The surface covered by the binder was largely helical, a patch of aliphatic and aromatic side chains interspersed with polar ones and bordered by a strand near the N-terminus. It belonged to a toxin from Flavobacteriaceae, and the binder was a 126-residue nanobody, numbered here sequentially along its chain. All structures and effects on binding were computed, and none was measured.

Target sequence: MGNYKLSSRATVDISDIYMYGINKFGVKLSKSYVLELHQNLNLLIKHKELWRPAFYIKNGLFKYSYKSHIIFFVEDEHFVFISRILHKTMDFRSHL

Starting nanobody: QVQLQESGGGLVAAGGSLRLSCAASGNVDFILSTGWYRQAPGKERELVASIGMFGQAGYADSVKGRFTISRDNAKNTVYLAMASLKPEDTAVYYCAANRLFGPNSLEDFKRASHYWGQGTQVTVSS

Backbone model:
């Protein structure tokens, strides 16, 4: 399937990224960043060559870096399931 | 500080159509998702449709194929087009908005804290 699905936590992650961006950089740049994240999520579906293993965190987990954030995801039968979108400075194991 | 104002309710014959509007004002940049709830007398409030920042829409089974949610970002307004209306659709319809990015399901939308409109009555006569 050529679609992705966000976990409930990943939905909150993107919301927090947007809110942080408004406060730090303003509405225009924050909307642009979230739009770019959305576009990159769609890109990941089409291009498995971009996937990087993150099995040192959890079996079957993949990652993809976009600017200041890392997208963590797993492949399901019918879609790519986005587990979290975390800032690159975070301790990923405590959040996954 | 977000205010939501619903409009477009009224009386309509079964089989008819209505379009509800939810105009948002105030700090609208903090709204990422908007949805429509309805509550009939003596019943629990039901989420019937939601739409995310980039147009991702979800529908309850009871309205799927008959209701369409859409948004006009320039006007900060979300619409609920209701077609093939049935007496069972009679309810007060409430607009709700929150800061969740594109929820995957209506259940995800429900978990957010909402800003609420005042409601608009839709009455579908037999």
């Amino acid at each position: 399937m050529g679609n992705y699905k966000l976990s409930s936590r990943a939905t909150v992650d993107i919301s927090d990224i947007y809110m942080y961006g408004i406060n730090k950089f303003g509405v225009k740049l924050s909307k642009s960043y979230v739009l770019e994240l959305h576009q990159n999520l769609n890109l990941l579906i089409k291009h498995k060559e971009l996937w990087r293993p993150a099995f040192y965190i959890k079996n079957g987990l993949f990652k993809y870096s976009y600017k200041s954030h890392i997208i963590f995801f797993v492949e399901d039968e019918h879609f790519v399931f986005i587990s979290r979108i975390l800032h690159k400075t975070m301790d990923f194991r405590s959040h996954l | 500080q977000v205010q939501l104002q619903e409009s477009g309710g009224g009386l309509v014959a079964a089989g008819g159509s209505l379009r509800l509007s939810c105009a948002a004002s105030g700090n609208v940049d903090f709204i990422l998702s908007t949805g429509w709830y309805r509550q009939a007398p003596g019943k629990e409030r039901e989420l019937v449709a939601s739409i995310g920042m980039f147009g991702q829409a979800g529908y309850a089974d009871s309205v799927k194929g008959r209701f369409t949610i859409s948004r006009d970002n320039a006007k900060n307004t979300v619409y609920l087009a209701m077609a093939s209306l049935k007496p069972e659709d009679t309810a007060v319809y409430y607009c709700a908005a929150n800061r969740l990015f594109g929820p995957n399901s209506l259940e995800d939308f429900k978990r957010a804290s909402h800003y609420w409109g005042q409601g608009t009555q839709v009455t579908v006569s037999s």

The first trial replaced D with L at position 29, in CDR1, and predicted binding became far worse. The aspartate had formed a salt bridge with target K31, touched V27 and made a backbone hydrogen bond to Y18. With leucine the nanobody could not be placed reliably, which suggested that a purely hydrophobic side chain was unsuitable here.

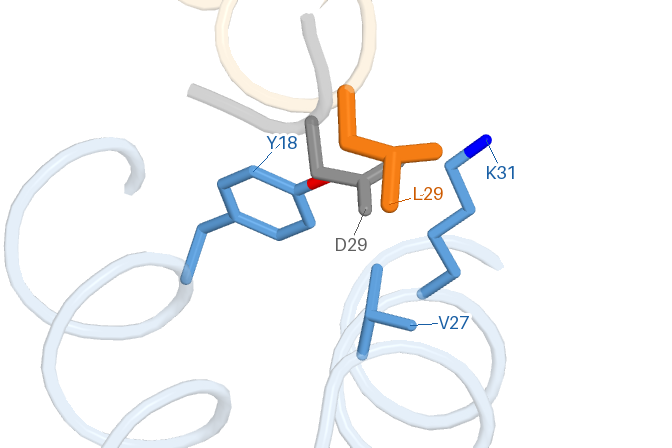
D to L at binder position 29, with the old side chain in gray, the new one in orange and target Y18, V27 and K31 in blue. These views use one predicted model apiece and draw its polar contacts as dashes; the text goes by what most predictions agree on, which may be fewer bonds.

It seemed that L to G at position 100, together with H to N at position 114, left predicted affinity lower. Within CDR3, the leucine had rested against target T11, whereas the histidine had no stable contact. No dependable binding mode emerged. Loss of the leucine side chain was a plausible cause, but the replacements were not separated.

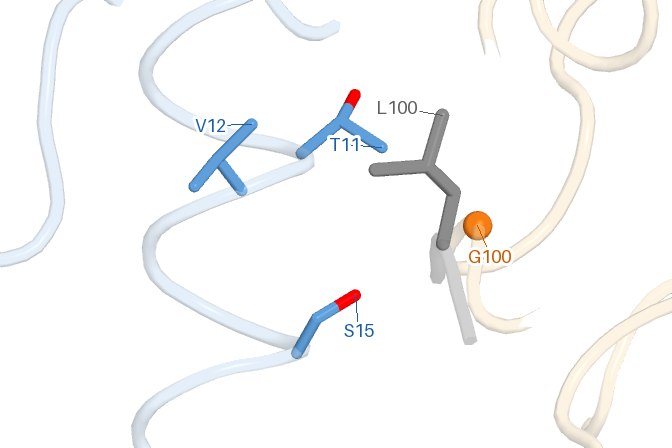
L to G at position 100, near target T11, V12 and S15.

Evaluated next were M to L at position 53, in CDR2, and L to I at position 100, which gave a looser predicted binder than the parent sequence, the best design so far. Residue 53 kept target K31 but exchanged Y18 for L35, and residue 100 lost T11. The nanobody also shifted, breaking the D29 salt bridge and moving its F30 from target M19 and I22 to V27. Either change in side-chain branching might have disturbed the fit.

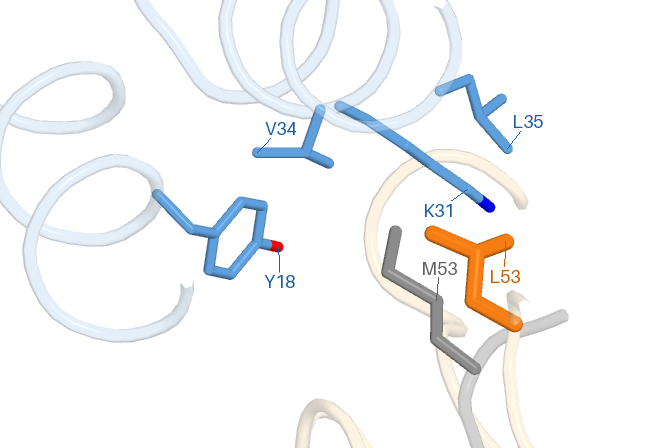
M to L at position 53, with target Y18, K31, V34 and L35.

With F to L at position 54, modelled binding deteriorated. The CDR2 phenylalanine had lain across target V34, L35 and H38, whereas leucine no longer reached V34. Binder M53 also lost target Y18, and binder F101 lost target L6. The broad ring apparently covered this helix better than a smaller aliphatic group could.

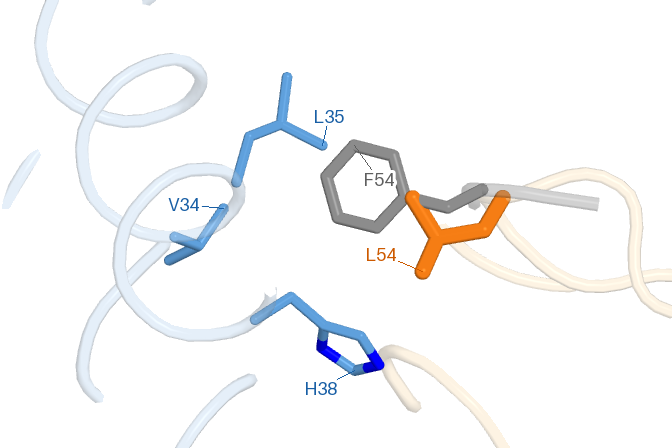
F to L at position 54, beside target V34, L35 and H38.

When it came to F to M at position 101, predicted binding fell sharply. This CDR3 ring had nestled among target L6, I14 and V34, while its backbone hydrogen-bonded to S15. The variant yielded no trustworthy complex, so a flexible hydrophobic chain seemed a poor substitute for a rigid ring where the strand and helices met.

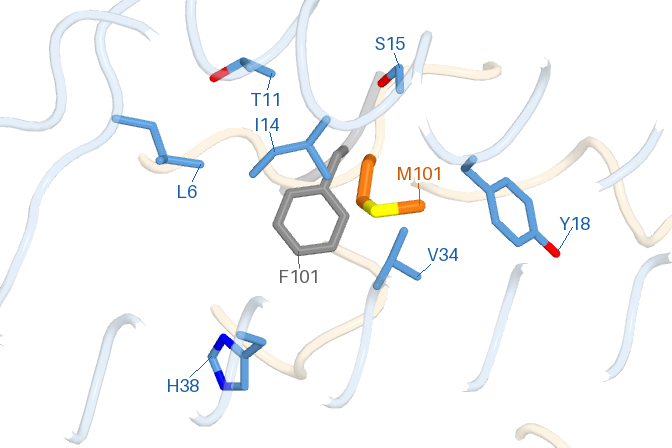
F to M at position 101, among target residues including L6, I14, S15 and V34.

Combining L to F at position 100 with F to M at position 101 appeared to leave computed affinity far lower. The original pair had touched target T11 and the hydrophobic cluster around I14, but the variant's placement was uncertain. A neighbouring ring evidently did not rescue the methionine replacement, and the starting design remained the parent sequence.

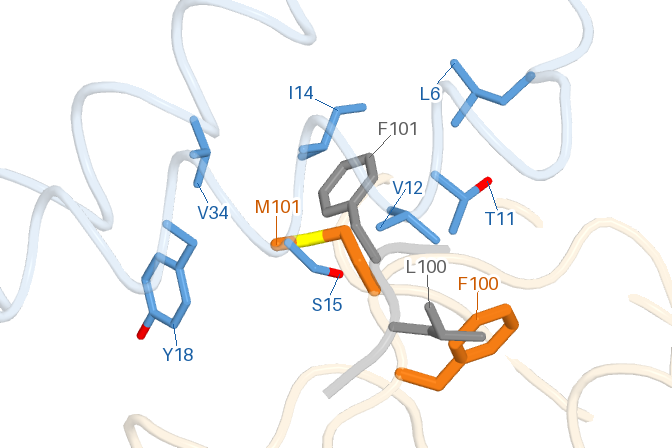
L to F at position 100 and F to M at position 101, with target residues including L6, T11, I14 and V34.

It was N to S at position 98 that was examined next, and the result was a tighter predicted binder, which became the parent sequence. Neither side chain at this CDR3 position steadily touched the target. Elsewhere, binder R111 settled against target S8, while hydrogen bonds from binder R99 to target S15 and binder D108 to target S8 disappeared. These contacts did not explain the gain.

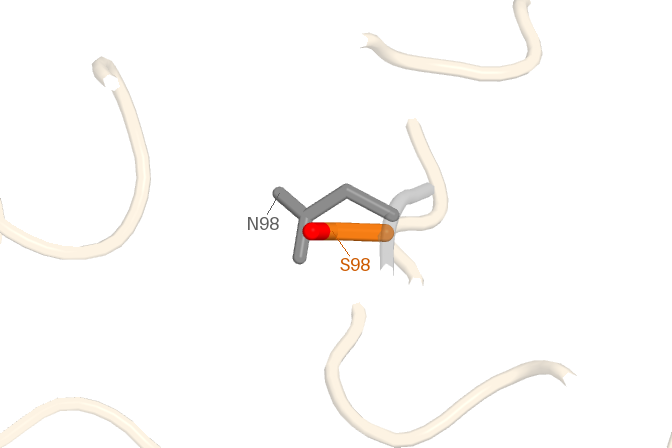
N to S at position 98, with no target residue close enough to be drawn.

For F to I at position 54, predicted binding declined relative to the new parent sequence. Isoleucine retained target H38 but gave up V34 and L35, and binder R111 lost its hold on target S8. Like the leucine trial, this suggested that hydrophobicity alone could not replace the reach of the ring.

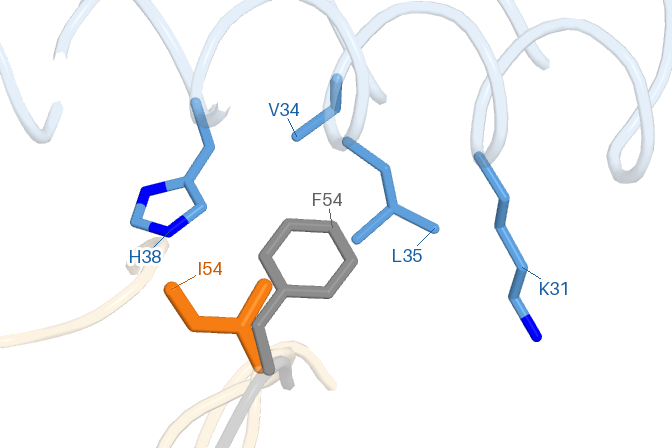
F to I at position 54, with target K31, V34, L35 and H38.

As for F to N at position 101, modelled binding became much worse. The backbone hydrogen bond to target S15 survived, but the side-chain contacts with L6, I14 and V34 vanished, and binder L100 lost target T11. New contacts from binder M53 to target V34 and binder D108 to target S8 did not compensate. The value of position 101 therefore seemed to lie chiefly in its nonpolar bulk and shape.

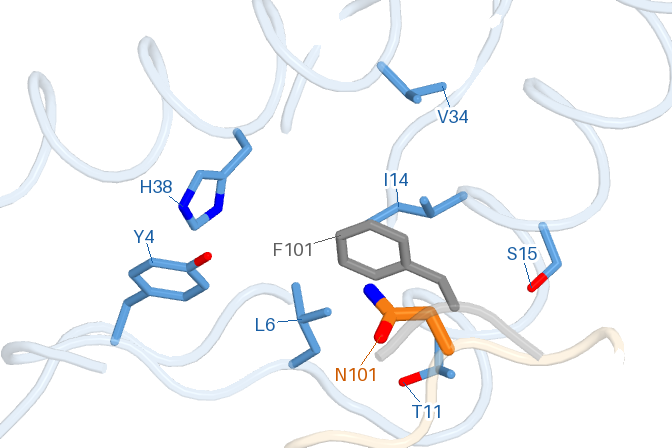
F to N at position 101, among target residues including L6, I14, S15 and V34.

Replacing D with N at position 29 seemed to leave predicted affinity about where it was, and the parent sequence kept its aspartate. Asparagine preserved the backbone hydrogen bond to target Y18 and the contact with V27, but not the salt bridge to K31. The charge thus appeared dispensable when a polar side chain of similar shape remained.

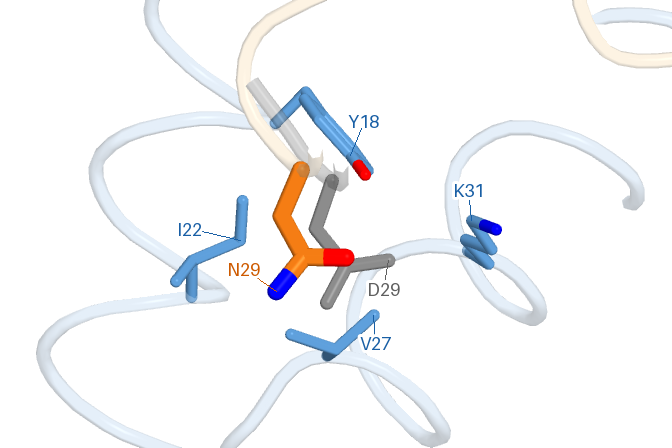
D to N at position 29, with target Y18, I22, V27 and K31.

The next trial concerned G to I at position 102, and it produced a tighter predicted binder that was carried forward. Neither residue made a lasting target contact. The adjacent F101 gained target H38, while binder L100 lost target V12 and binder R111 lost target S8. Isoleucine allows far less backbone freedom than glycine and may have steadied CDR3, although the contacts did not establish this.

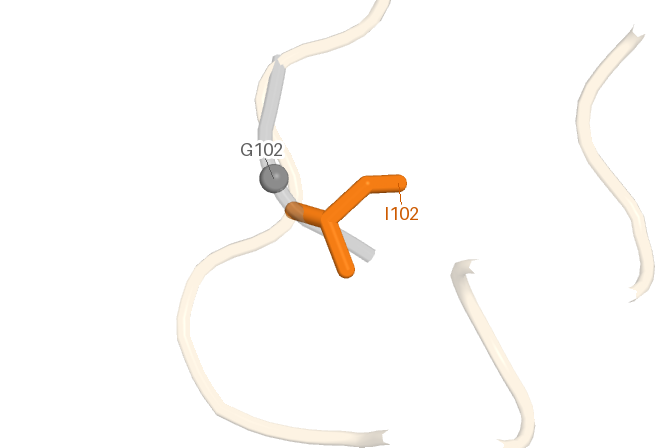
G to I at position 102, with no target residue near enough to be shown.

With G in place of D at position 29, computed binding deteriorated greatly. In this parent sequence the aspartate already lacked its salt bridge. Glycine kept the backbone hydrogen bond to target Y18 but lost V27. Taken with leucine and asparagine, this suggested a need for a compact polar side chain, perhaps to shape CDR1 as well as to meet V27.

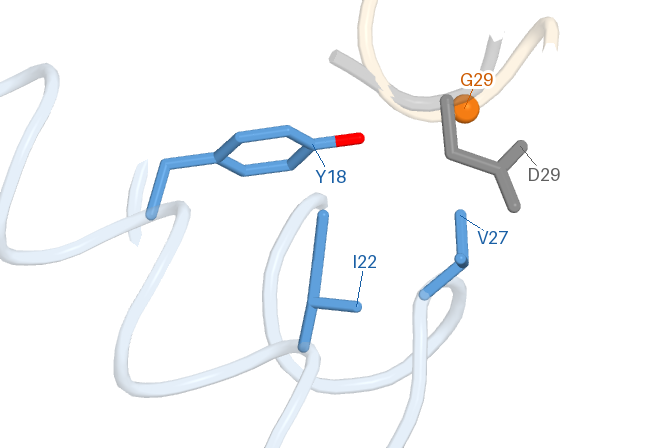
D to G at position 29, near target Y18, I22 and V27.

When it came to F to T at position 30 together with S to D at position 113, predicted binding got better, and both entered the parent sequence. In CDR1, threonine still touched target M19 but no longer I22, while residue 113 in CDR3 had no steady contact before or after. Binder Q56 gained a hydrogen bond to target H38, and binder P103 lost target L6. Neither replacement could be credited alone, but the ring at position 30 was evidently not essential.

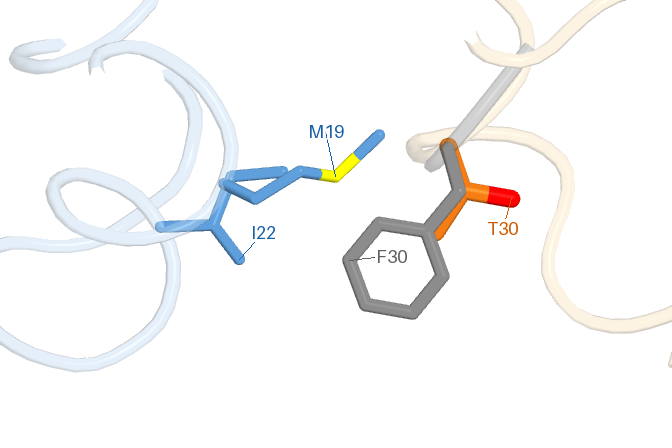
F to T at position 30, beside target M19 and I22.

It appeared that D to L at position 108 left predicted affinity higher, and this CDR3 replacement was retained. The aspartate had by then only grazed target L6, whereas leucine lay against S8. Binder I102 now met target T11 as binder L100 left it, and binder P103 regained target L6. Exchanging a charge, which is costly to bury, for a nonpolar group may have let the loop seat more closely.

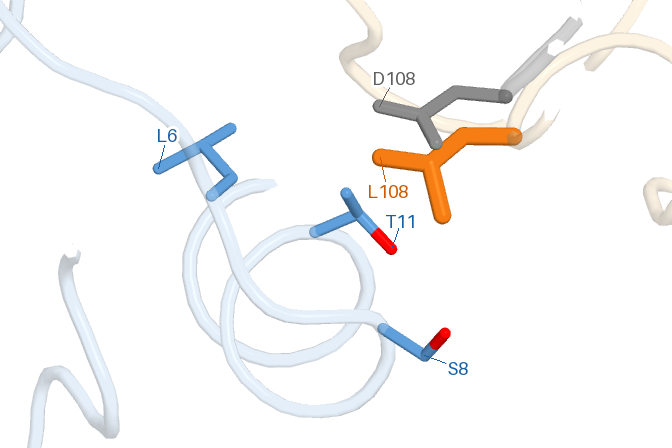
D to L at position 108, with target L6, S8 and T11.

It was L to T at position 100 that was then evaluated, giving a looser predicted binder than the parent sequence. Leucine had touched target V12, and threonine met T11 instead. Binder F101 lost target H38 and binder I102 lost target T11, so the shorter, more polar residue may have unsettled its neighbours.

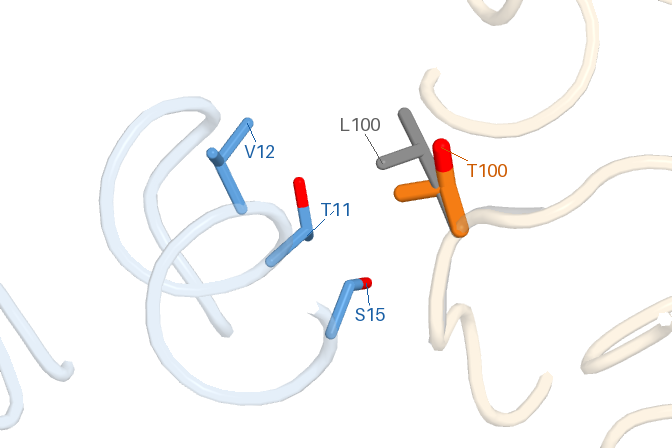
L to T at position 100, near target T11, V12 and S15.

With F to D at position 101, predicted binding deteriorated severely. Aspartate formed a hydrogen bond to target H38 but lost the ring's packing against L6, I14, V34 and H38, along with the backbone bond to S15. Binder Q56 and I102 also lost their contacts. A carboxylate was presumably ill suited to so nonpolar a site.

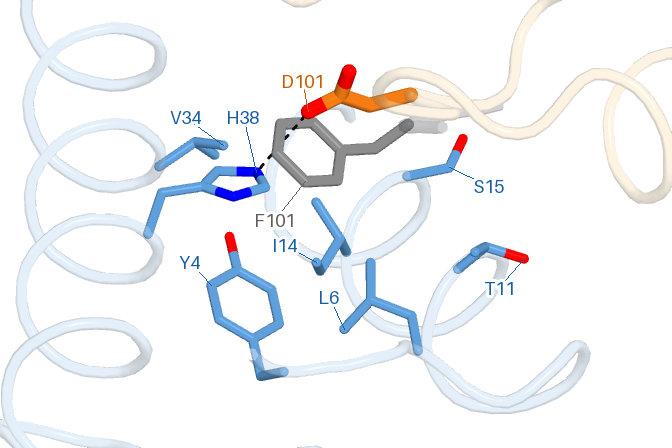
F to D at position 101, among target residues including L6, I14, V34 and H38.

The best design overall carried F to T at position 30, N to S at 98, G to I at 102, D to L at 108 and S to D at 113. It was predicted to bind far better than the starting nanobody, and its interface was modelled with confidence.

Final nanobody: QVQLQESGGGLVAAGGSLRLSCAASGNVDTILSTGWYRQAPGKERELVASIGMFGQAGYADSVKGRFTISRDNAKNTVYLAMASLKPEDTAVYYCAASRLFIPNSLELFKRADHYWGQGTQVTVSS

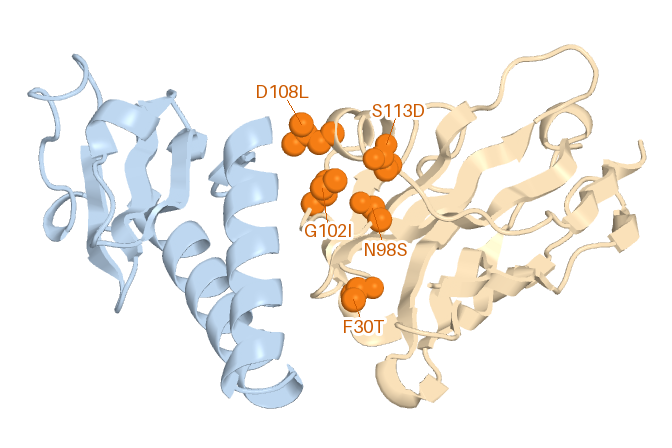
The whole final complex, with the target in pale blue, the binder in pale orange and the side chains that differ from the start as orange spheres.

Taken together, the predictions favored a binder anchored by aromatic side chains. Foremost was F101, set against target L6, I14, V34 and H38, where flexible, polar and charged substitutes all fared far worse. Binder F54 spanned target V34, L35 and H38 and outperformed both aliphatic alternatives. Position 29, beside target Y18 and V27, called for a compact polar residue such as aspartate or asparagine, and disfavored leucine and glycine. Leucine was best retained at position 100, although only threonine was tested there in isolation.

Around this core, the predictions favored serine at 98, isoleucine at 102 and leucine at 108, the latter two lying against target T11 and S8, respectively. Threonine at 30 and aspartate at 113 were supported only as a pair. The changes to avoid were removing either anchoring ring, placing polarity in the target's hydrophobic cluster, and stripping position 29 of its polar side chain.